Biochemist: The target is ParE, a plasmid stabilization system protein from Nitrosomonas. The site spans a helix, a loop and a strand, and the binder is an 81-residue minibinder.

Target: MTEYRYQLSETAAKKLEHEIAYSRKKWGAKHAAQYRRELLAVVRKISQSPTLFAERPEIGPGIRCVRFKGNYIVYQLNENEGGIIVLNFPSVNQSSKI

Starting binder: MSEALKERIRRRMERHGLPPSLLPEETAEDMLSEVARVLEEHGFRYDEETMRAIREALKRNVPELSDRFIDRLFNVLRSMG

How do they meet?

Structural biologist: Every structure and binding effect here is computed, not measured. Two binder loops and their adjoining helices cover the target's hydrophobic Val42, Leu52 and Phe53, while acidic side chains reach the target's Arg67 and Lys69.

Biochemist: Take asparagine in place of the binder's Asp30 and leucine in place of its Glu64. Both form salt bridges with target Arg67.

Structural biologist: The design comes out far behind in the prediction, with no reliable docking. Removing both of that arginine's charge partners is the likely cause, though the two mutations can't be separated.

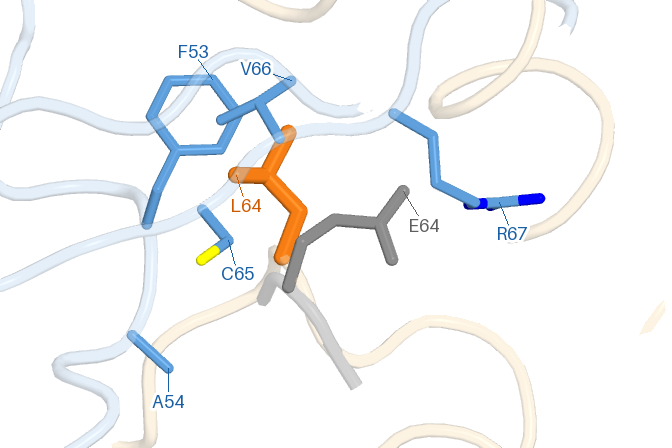
Leucine in place of Glu64 near target Ala54 and Arg67, with the old side chain gray, the new one orange and target residues blue. Only one of the repeated predictions is pictured each time, with dashes for its possible hydrogen bonds; the text goes by what most predictions agree on, which may be fewer bonds.

Biochemist: What about leucine in place of Pro24 with phenylalanine in place of Ser66? The proline rests on target Val42 and Phe53; the serine hydrogen-bonds to the backbone of target Thr51 and Leu52.

Structural biologist: Computed binding goes down sharply, and the placement becomes uncertain. Losing either proline's rigidity or serine's small hydroxyl could be responsible.

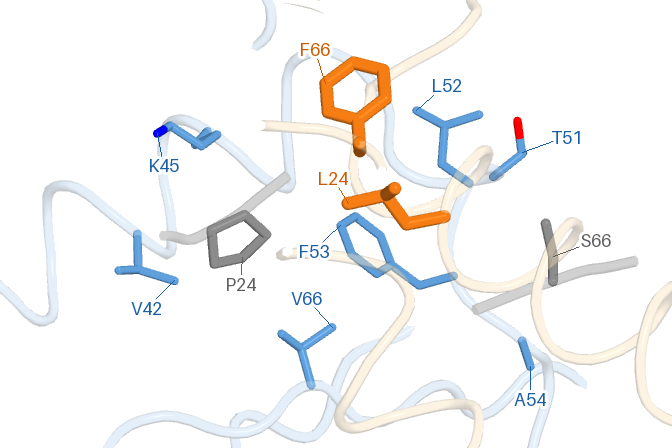
Leucine in place of Pro24 and phenylalanine in place of Ser66, near target Val42, Leu52 and Phe53.

Biochemist: And glutamate in place of Arg37, a helix residue with no stable target contact?

Structural biologist: The prediction is about level. Glutamate makes no lasting contact either, which probably explains why reversing the charge matters little.

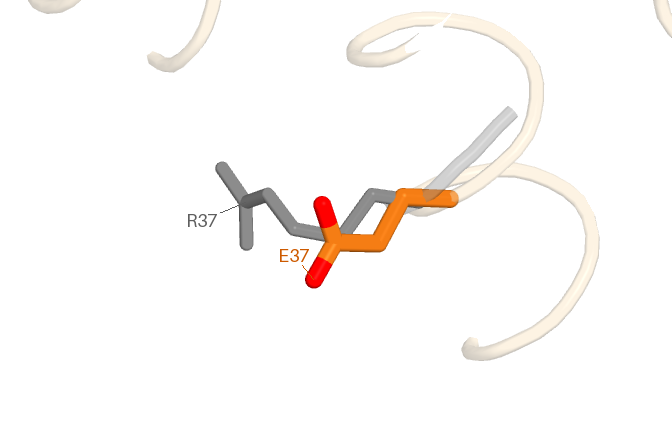
Glutamate in place of Arg37, with no target residue near enough to show.

Biochemist: Aspartate in place of Glu64? Besides its salt bridge, the glutamate pairs backbone to backbone with target Ala54.

Structural biologist: Computed binding hardly moves. Aspartate keeps that pairing and hydrogen-bonds to the backbone of target Arg67, perhaps offsetting the loss of both salt bridges. The starting design remains the incumbent, the best so far.

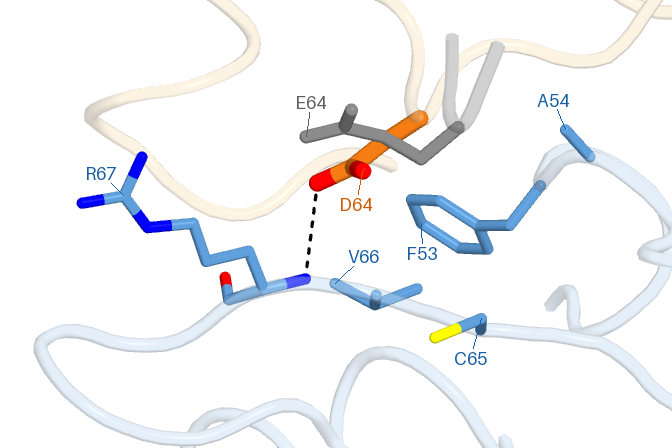
Aspartate in place of Glu64, near target Ala54 and Arg67.

Biochemist: Tyrosine in place of Leu23, which lies against target Phe53?

Structural biologist: That comes out far ahead in the prediction and becomes the incumbent. Tyrosine still meets the phenylalanine, and the backbones of binder Tyr23 and Pro20 now hydrogen-bond to target Lys45. The aromatic ring may seat the loop better, although binder Glu64 loses its salt bridge.

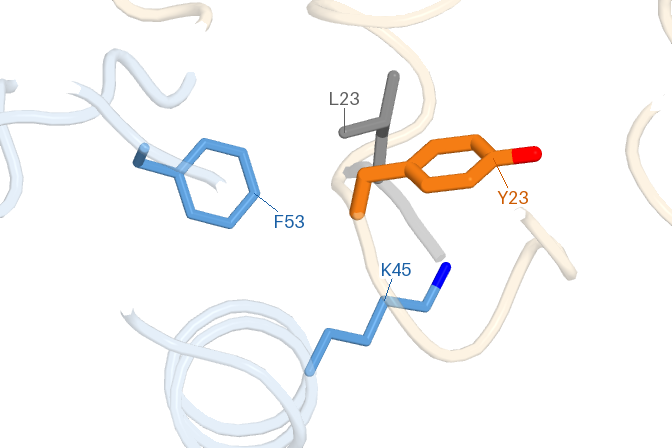
Tyrosine in place of Leu23, near target Lys45 and Phe53.

Biochemist: Proline in place of Arg68, which hydrogen-bonds to target Thr51 and leans on target Leu52?

Structural biologist: It is expected to hurt badly. The hydrogen bond goes and only a glancing contact with the leucine remains. Proline has no donor to offer and may also disturb the binder's helix.

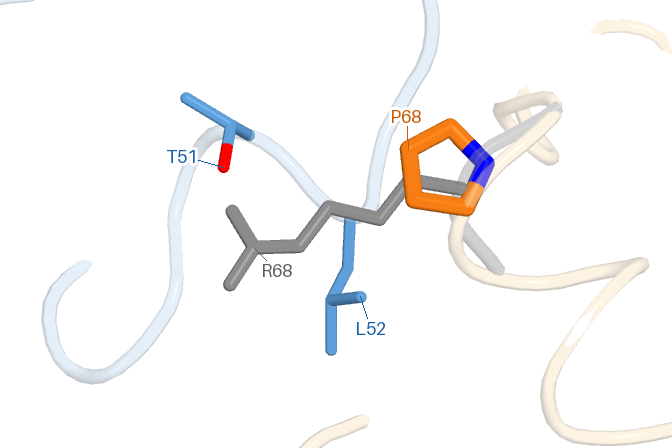
Proline in place of Arg68, near target Thr51 and Leu52.

Biochemist: How about tyrosine in place of that same Arg68, plus isoleucine in place of Phe69, which also contacts target Leu52?

Structural biologist: The pair comes out well behind in the prediction, without a dependable arrangement. Both reshape the surface around that leucine, so either could spoil the fit.

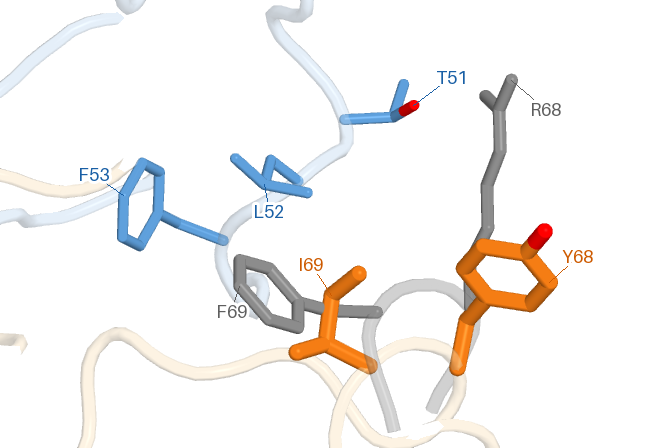
Tyrosine in place of Arg68 and isoleucine in place of Phe69, near target Thr51, Leu52 and Phe53.

Biochemist: Glutamine in place of Glu26, which touches target Lys69 and hydrogen-bonds to its backbone?

Structural biologist: Computed binding stays about the same, so the incumbent stands. Glutamine keeps the hydrogen bond, suggesting that the charge is dispensable.

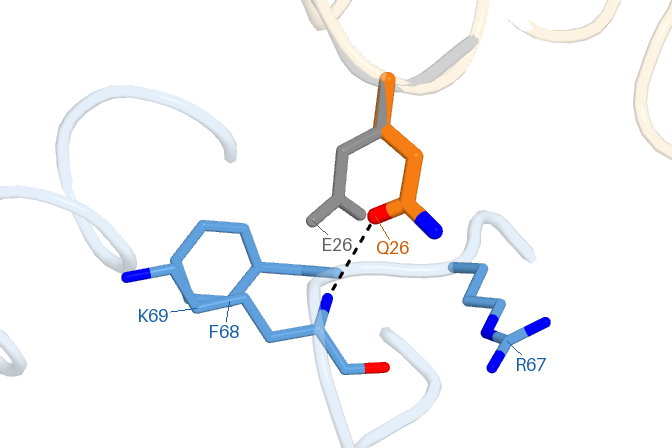
Glutamine in place of Glu26, near target Arg67, Phe68 and Lys69.

Biochemist: Threonine in place of Leu22, another neighbor of target Leu52?

Structural biologist: Computed binding goes down a long way. Threonine meets target Ser49 instead, and binder Tyr23 loses its contact with target Phe53. A shorter, more polar side chain seems unable to anchor the loop.

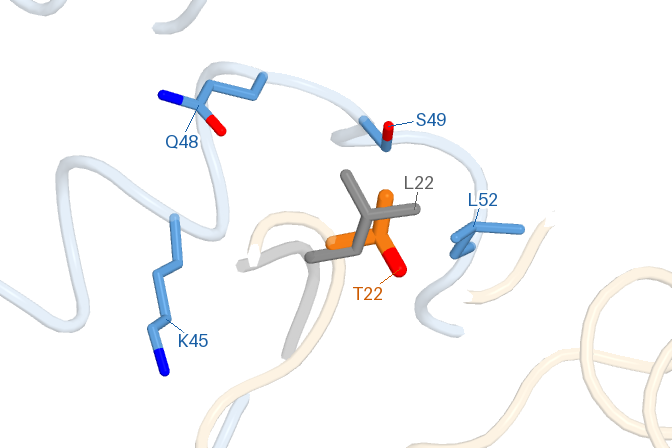
Threonine in place of Leu22, near target Ser49 and Leu52.

Biochemist: Suppose asparagine in place of His42, which has no regular target contact, and aspartate in place of Glu64, now holding just its backbone pairing with target Ala54.

Structural biologist: Together they are expected to hurt greatly, and no clear binding mode emerges. This design alone can't apportion the blame.

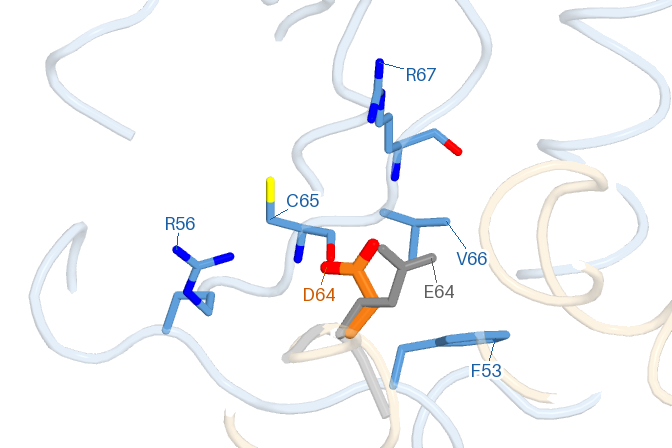
Aspartate in place of Glu64, near target Arg56, Val66 and Arg67.

Biochemist: Glutamine in place of Arg68, the partner of target Thr51 and Leu52?

Structural biologist: It is expected to make little difference, and isn't kept. Both contacts survive, so a flexible hydrogen-bonding side chain appears sufficient, charged or not.

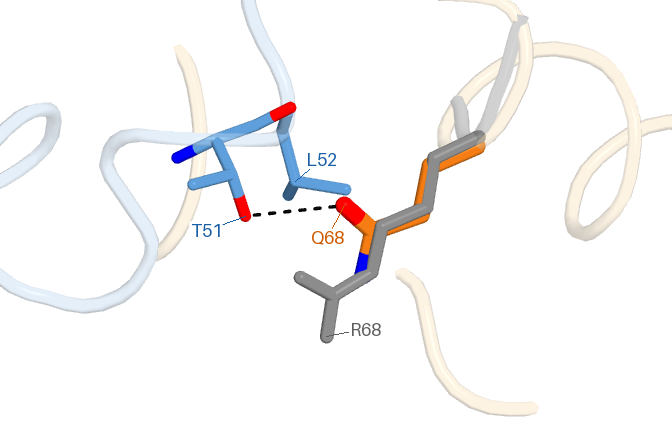
Glutamine in place of Arg68, near target Thr51 and Leu52.

Biochemist: What of aspartate in place of Glu64 alone, at that backbone pairing with target Ala54?

Structural biologist: This time it comes out far behind in the prediction, with no trustworthy docking. The loss therefore doesn't require the binder's His42 mutation. Aspartate was neutral before Tyr23 arrived, so its effect depends on context, for reasons the contacts don't reveal.

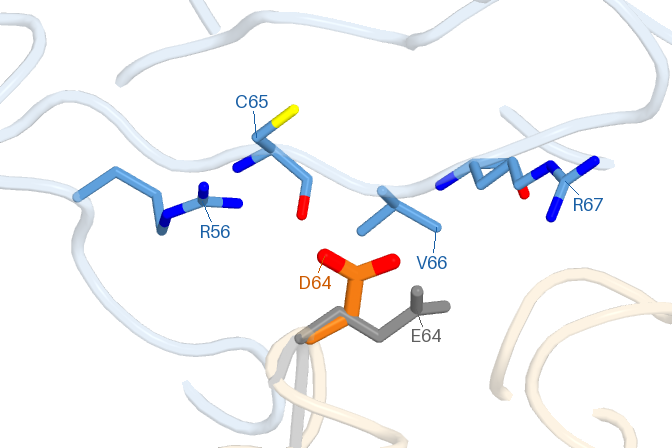
Aspartate in place of Glu64, near target Cys65, Val66 and Arg67.

Biochemist: And isoleucine in place of Thr27 together with aspartate in place of Glu64? The threonine only grazes target Phe53 and Val66, and the glutamate still pairs with target Ala54.

Structural biologist: Computed binding goes up, and both mutations enter the incumbent. Isoleucine packs against target Val66 and Arg67. Aspartate keeps the pairing and gains a salt bridge and a hydrogen bond to that arginine. Since aspartate alone fares poorly, isoleucine makes the difference, perhaps by holding the arginine within reach. Isoleucine's effect without aspartate is unknown.

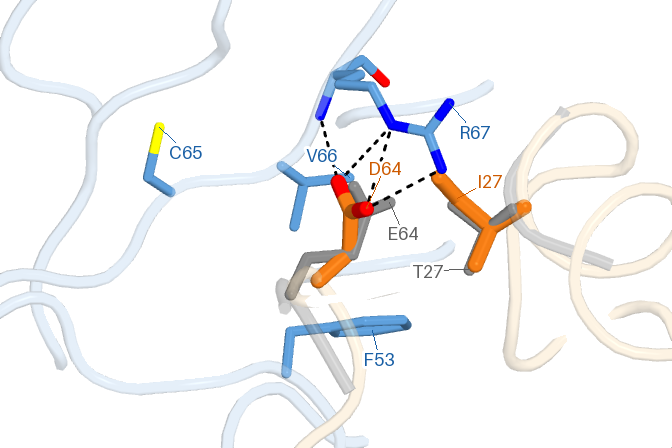
Isoleucine in place of Thr27 and aspartate in place of Glu64, near target Val66 and Arg67.

Biochemist: Lysine in place of Asp64, with those links to target Ala54 and Arg67?

Structural biologist: It is expected to hurt severely, and the binder finds no settled position. A positive charge beside the arginine probably replaces attraction with repulsion.

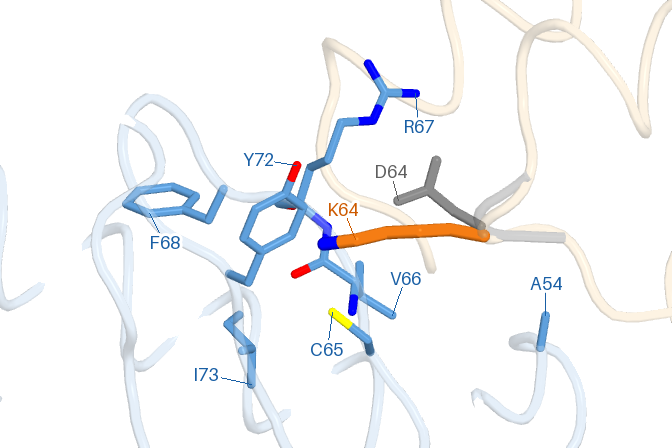
Lysine in place of Asp64, near target Ala54, Arg67 and Phe68.

Biochemist: Isoleucine in place of Glu26, which still hydrogen-bonds to the backbone of target Lys69?

Structural biologist: Computed binding goes down steeply, leaving the docking in doubt. Unlike the tolerated glutamine, isoleucine's side chain can't make that bond, which is the likely problem.

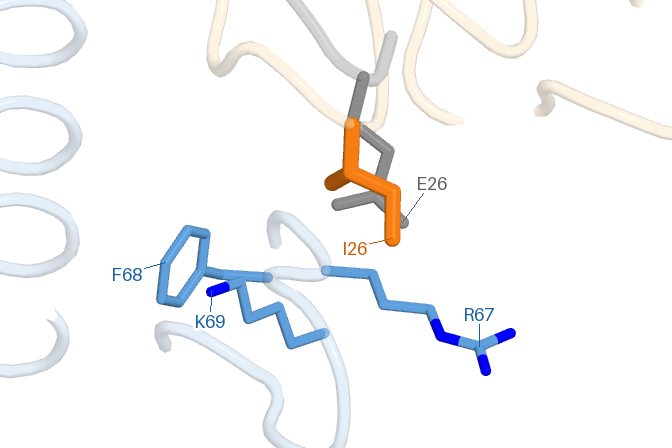
Isoleucine in place of Glu26, near target Arg67, Phe68 and Lys69.

Biochemist: Methionine in place of Arg72, which now sits against target Leu52?

Structural biologist: This design comes out ahead in the prediction and takes over as incumbent. Methionine itself only brushes the leucine, but binder Leu18 now reaches it, and binder Leu22 gains contact with target Gln48. The benefit may be indirect, with a smaller, uncharged residue letting the neighboring loop close in.

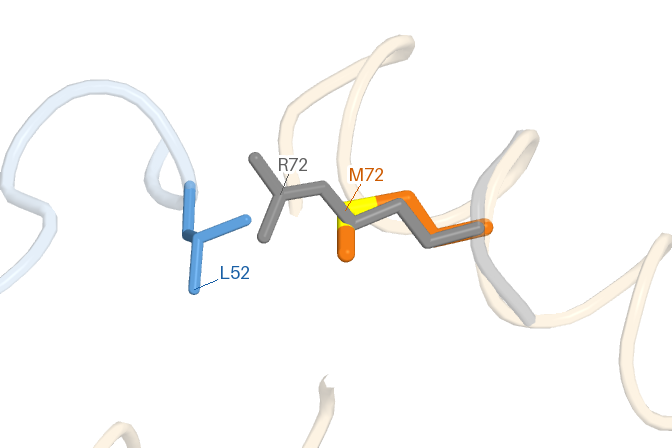
Methionine in place of Arg72, near target Leu52.

Biochemist: Tyrosine in place of Phe69, whose side chain presses on target Leu52?

Structural biologist: That is expected to hurt a great deal, and no convincing complex forms. The only addition is a hydroxyl, which may be crowded or lack a partner in these hydrophobic surroundings.

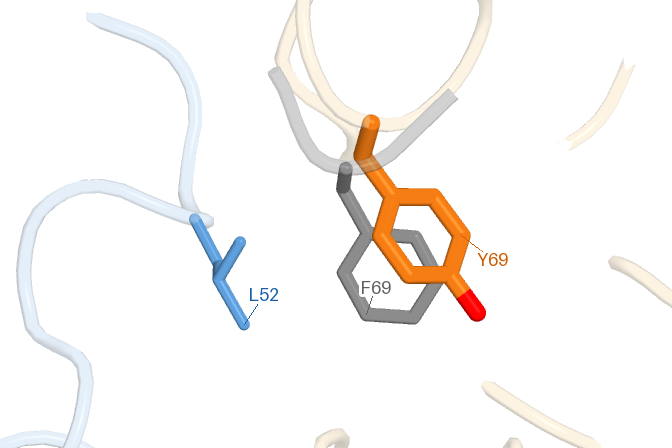
Tyrosine in place of Phe69, near target Leu52.

Biochemist: Glutamate in place of Tyr23, which contacts target Phe53 and bonds through its backbone to target Lys45?

Structural biologist: It comes out far behind in the prediction, with its placement unresolved. Despite the nearby lysine, the position seems to need hydrophobic surface for the phenylalanine, which leucine and tyrosine both supply.

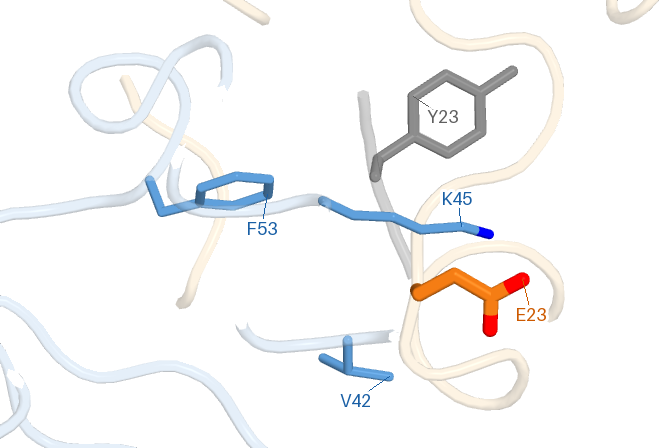
Glutamate in place of Tyr23, near target Val42, Lys45 and Phe53.

Biochemist: Glycine in place of Ser21, whose backbone hydrogen-bonds to target Gln48?

Structural biologist: Computed binding goes down heavily, and the docking is unreliable. Glycine could make the same bond, so the contacts don't explain this; added loop flexibility is one possibility.

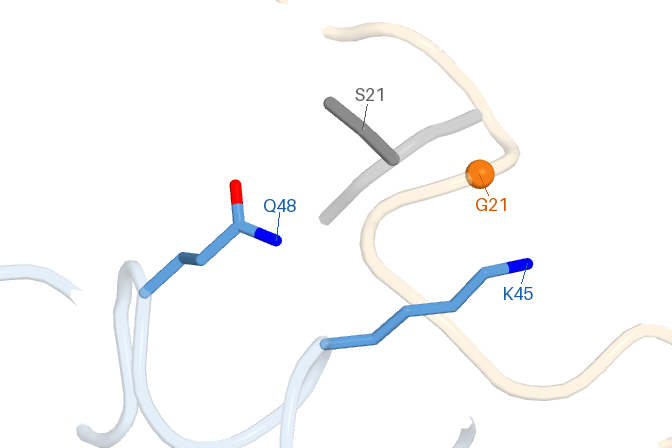
Glycine in place of Ser21, near target Lys45 and Gln48.

Biochemist: Which design is best overall?

Structural biologist: The one carrying Tyr23, Ile27, Asp64 and Met72. It comes out far ahead of the start in the prediction, with a confidently modelled interface.

Final binder: MSEALKERIRRRMERHGLPPSLYPEEIAEDMLSEVARVLEEHGFRYDEETMRAIREALKRNVPDLSDRFIDMLFNVLRSMG

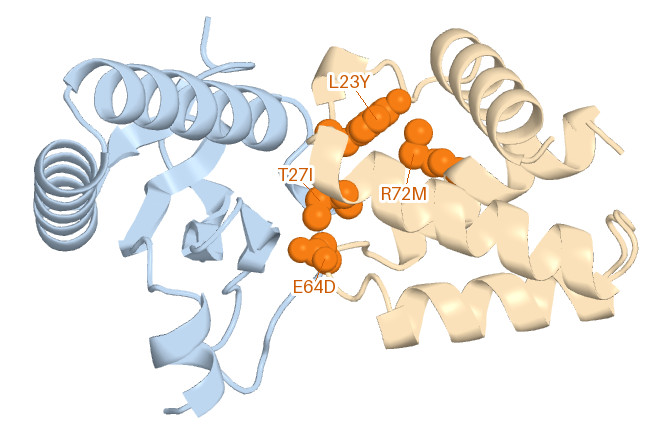
The final complex, with the target pale blue, the binder pale orange and side chains that differ from the start as orange spheres.

Biochemist: So what does this target want from a binder?

Structural biologist: The predictions favor hydrophobic cover for the target's Leu52 and Phe53, supplied by binder Leu18, Leu22, Tyr23 and Phe69, with methionine preferred to arginine at binder position 72. They favor binder Ile27 together with Asp64 at the target's Val66 and Arg67, and side chains able to hydrogen-bond at binder positions 26 and 68, where charge seems optional. Binder Ser21 is worth keeping, as are Pro24, Asp30 and Ser66, though those three were changed only in pairs.

On the binder, the predictions argue against glycine at 21, threonine at 22, glutamate at 23, isoleucine at 26, lysine at 64, proline at 68 and tyrosine at 69. Even aspartate in place of Glu64 is to be avoided in a binder that has Tyr23 without Ile27.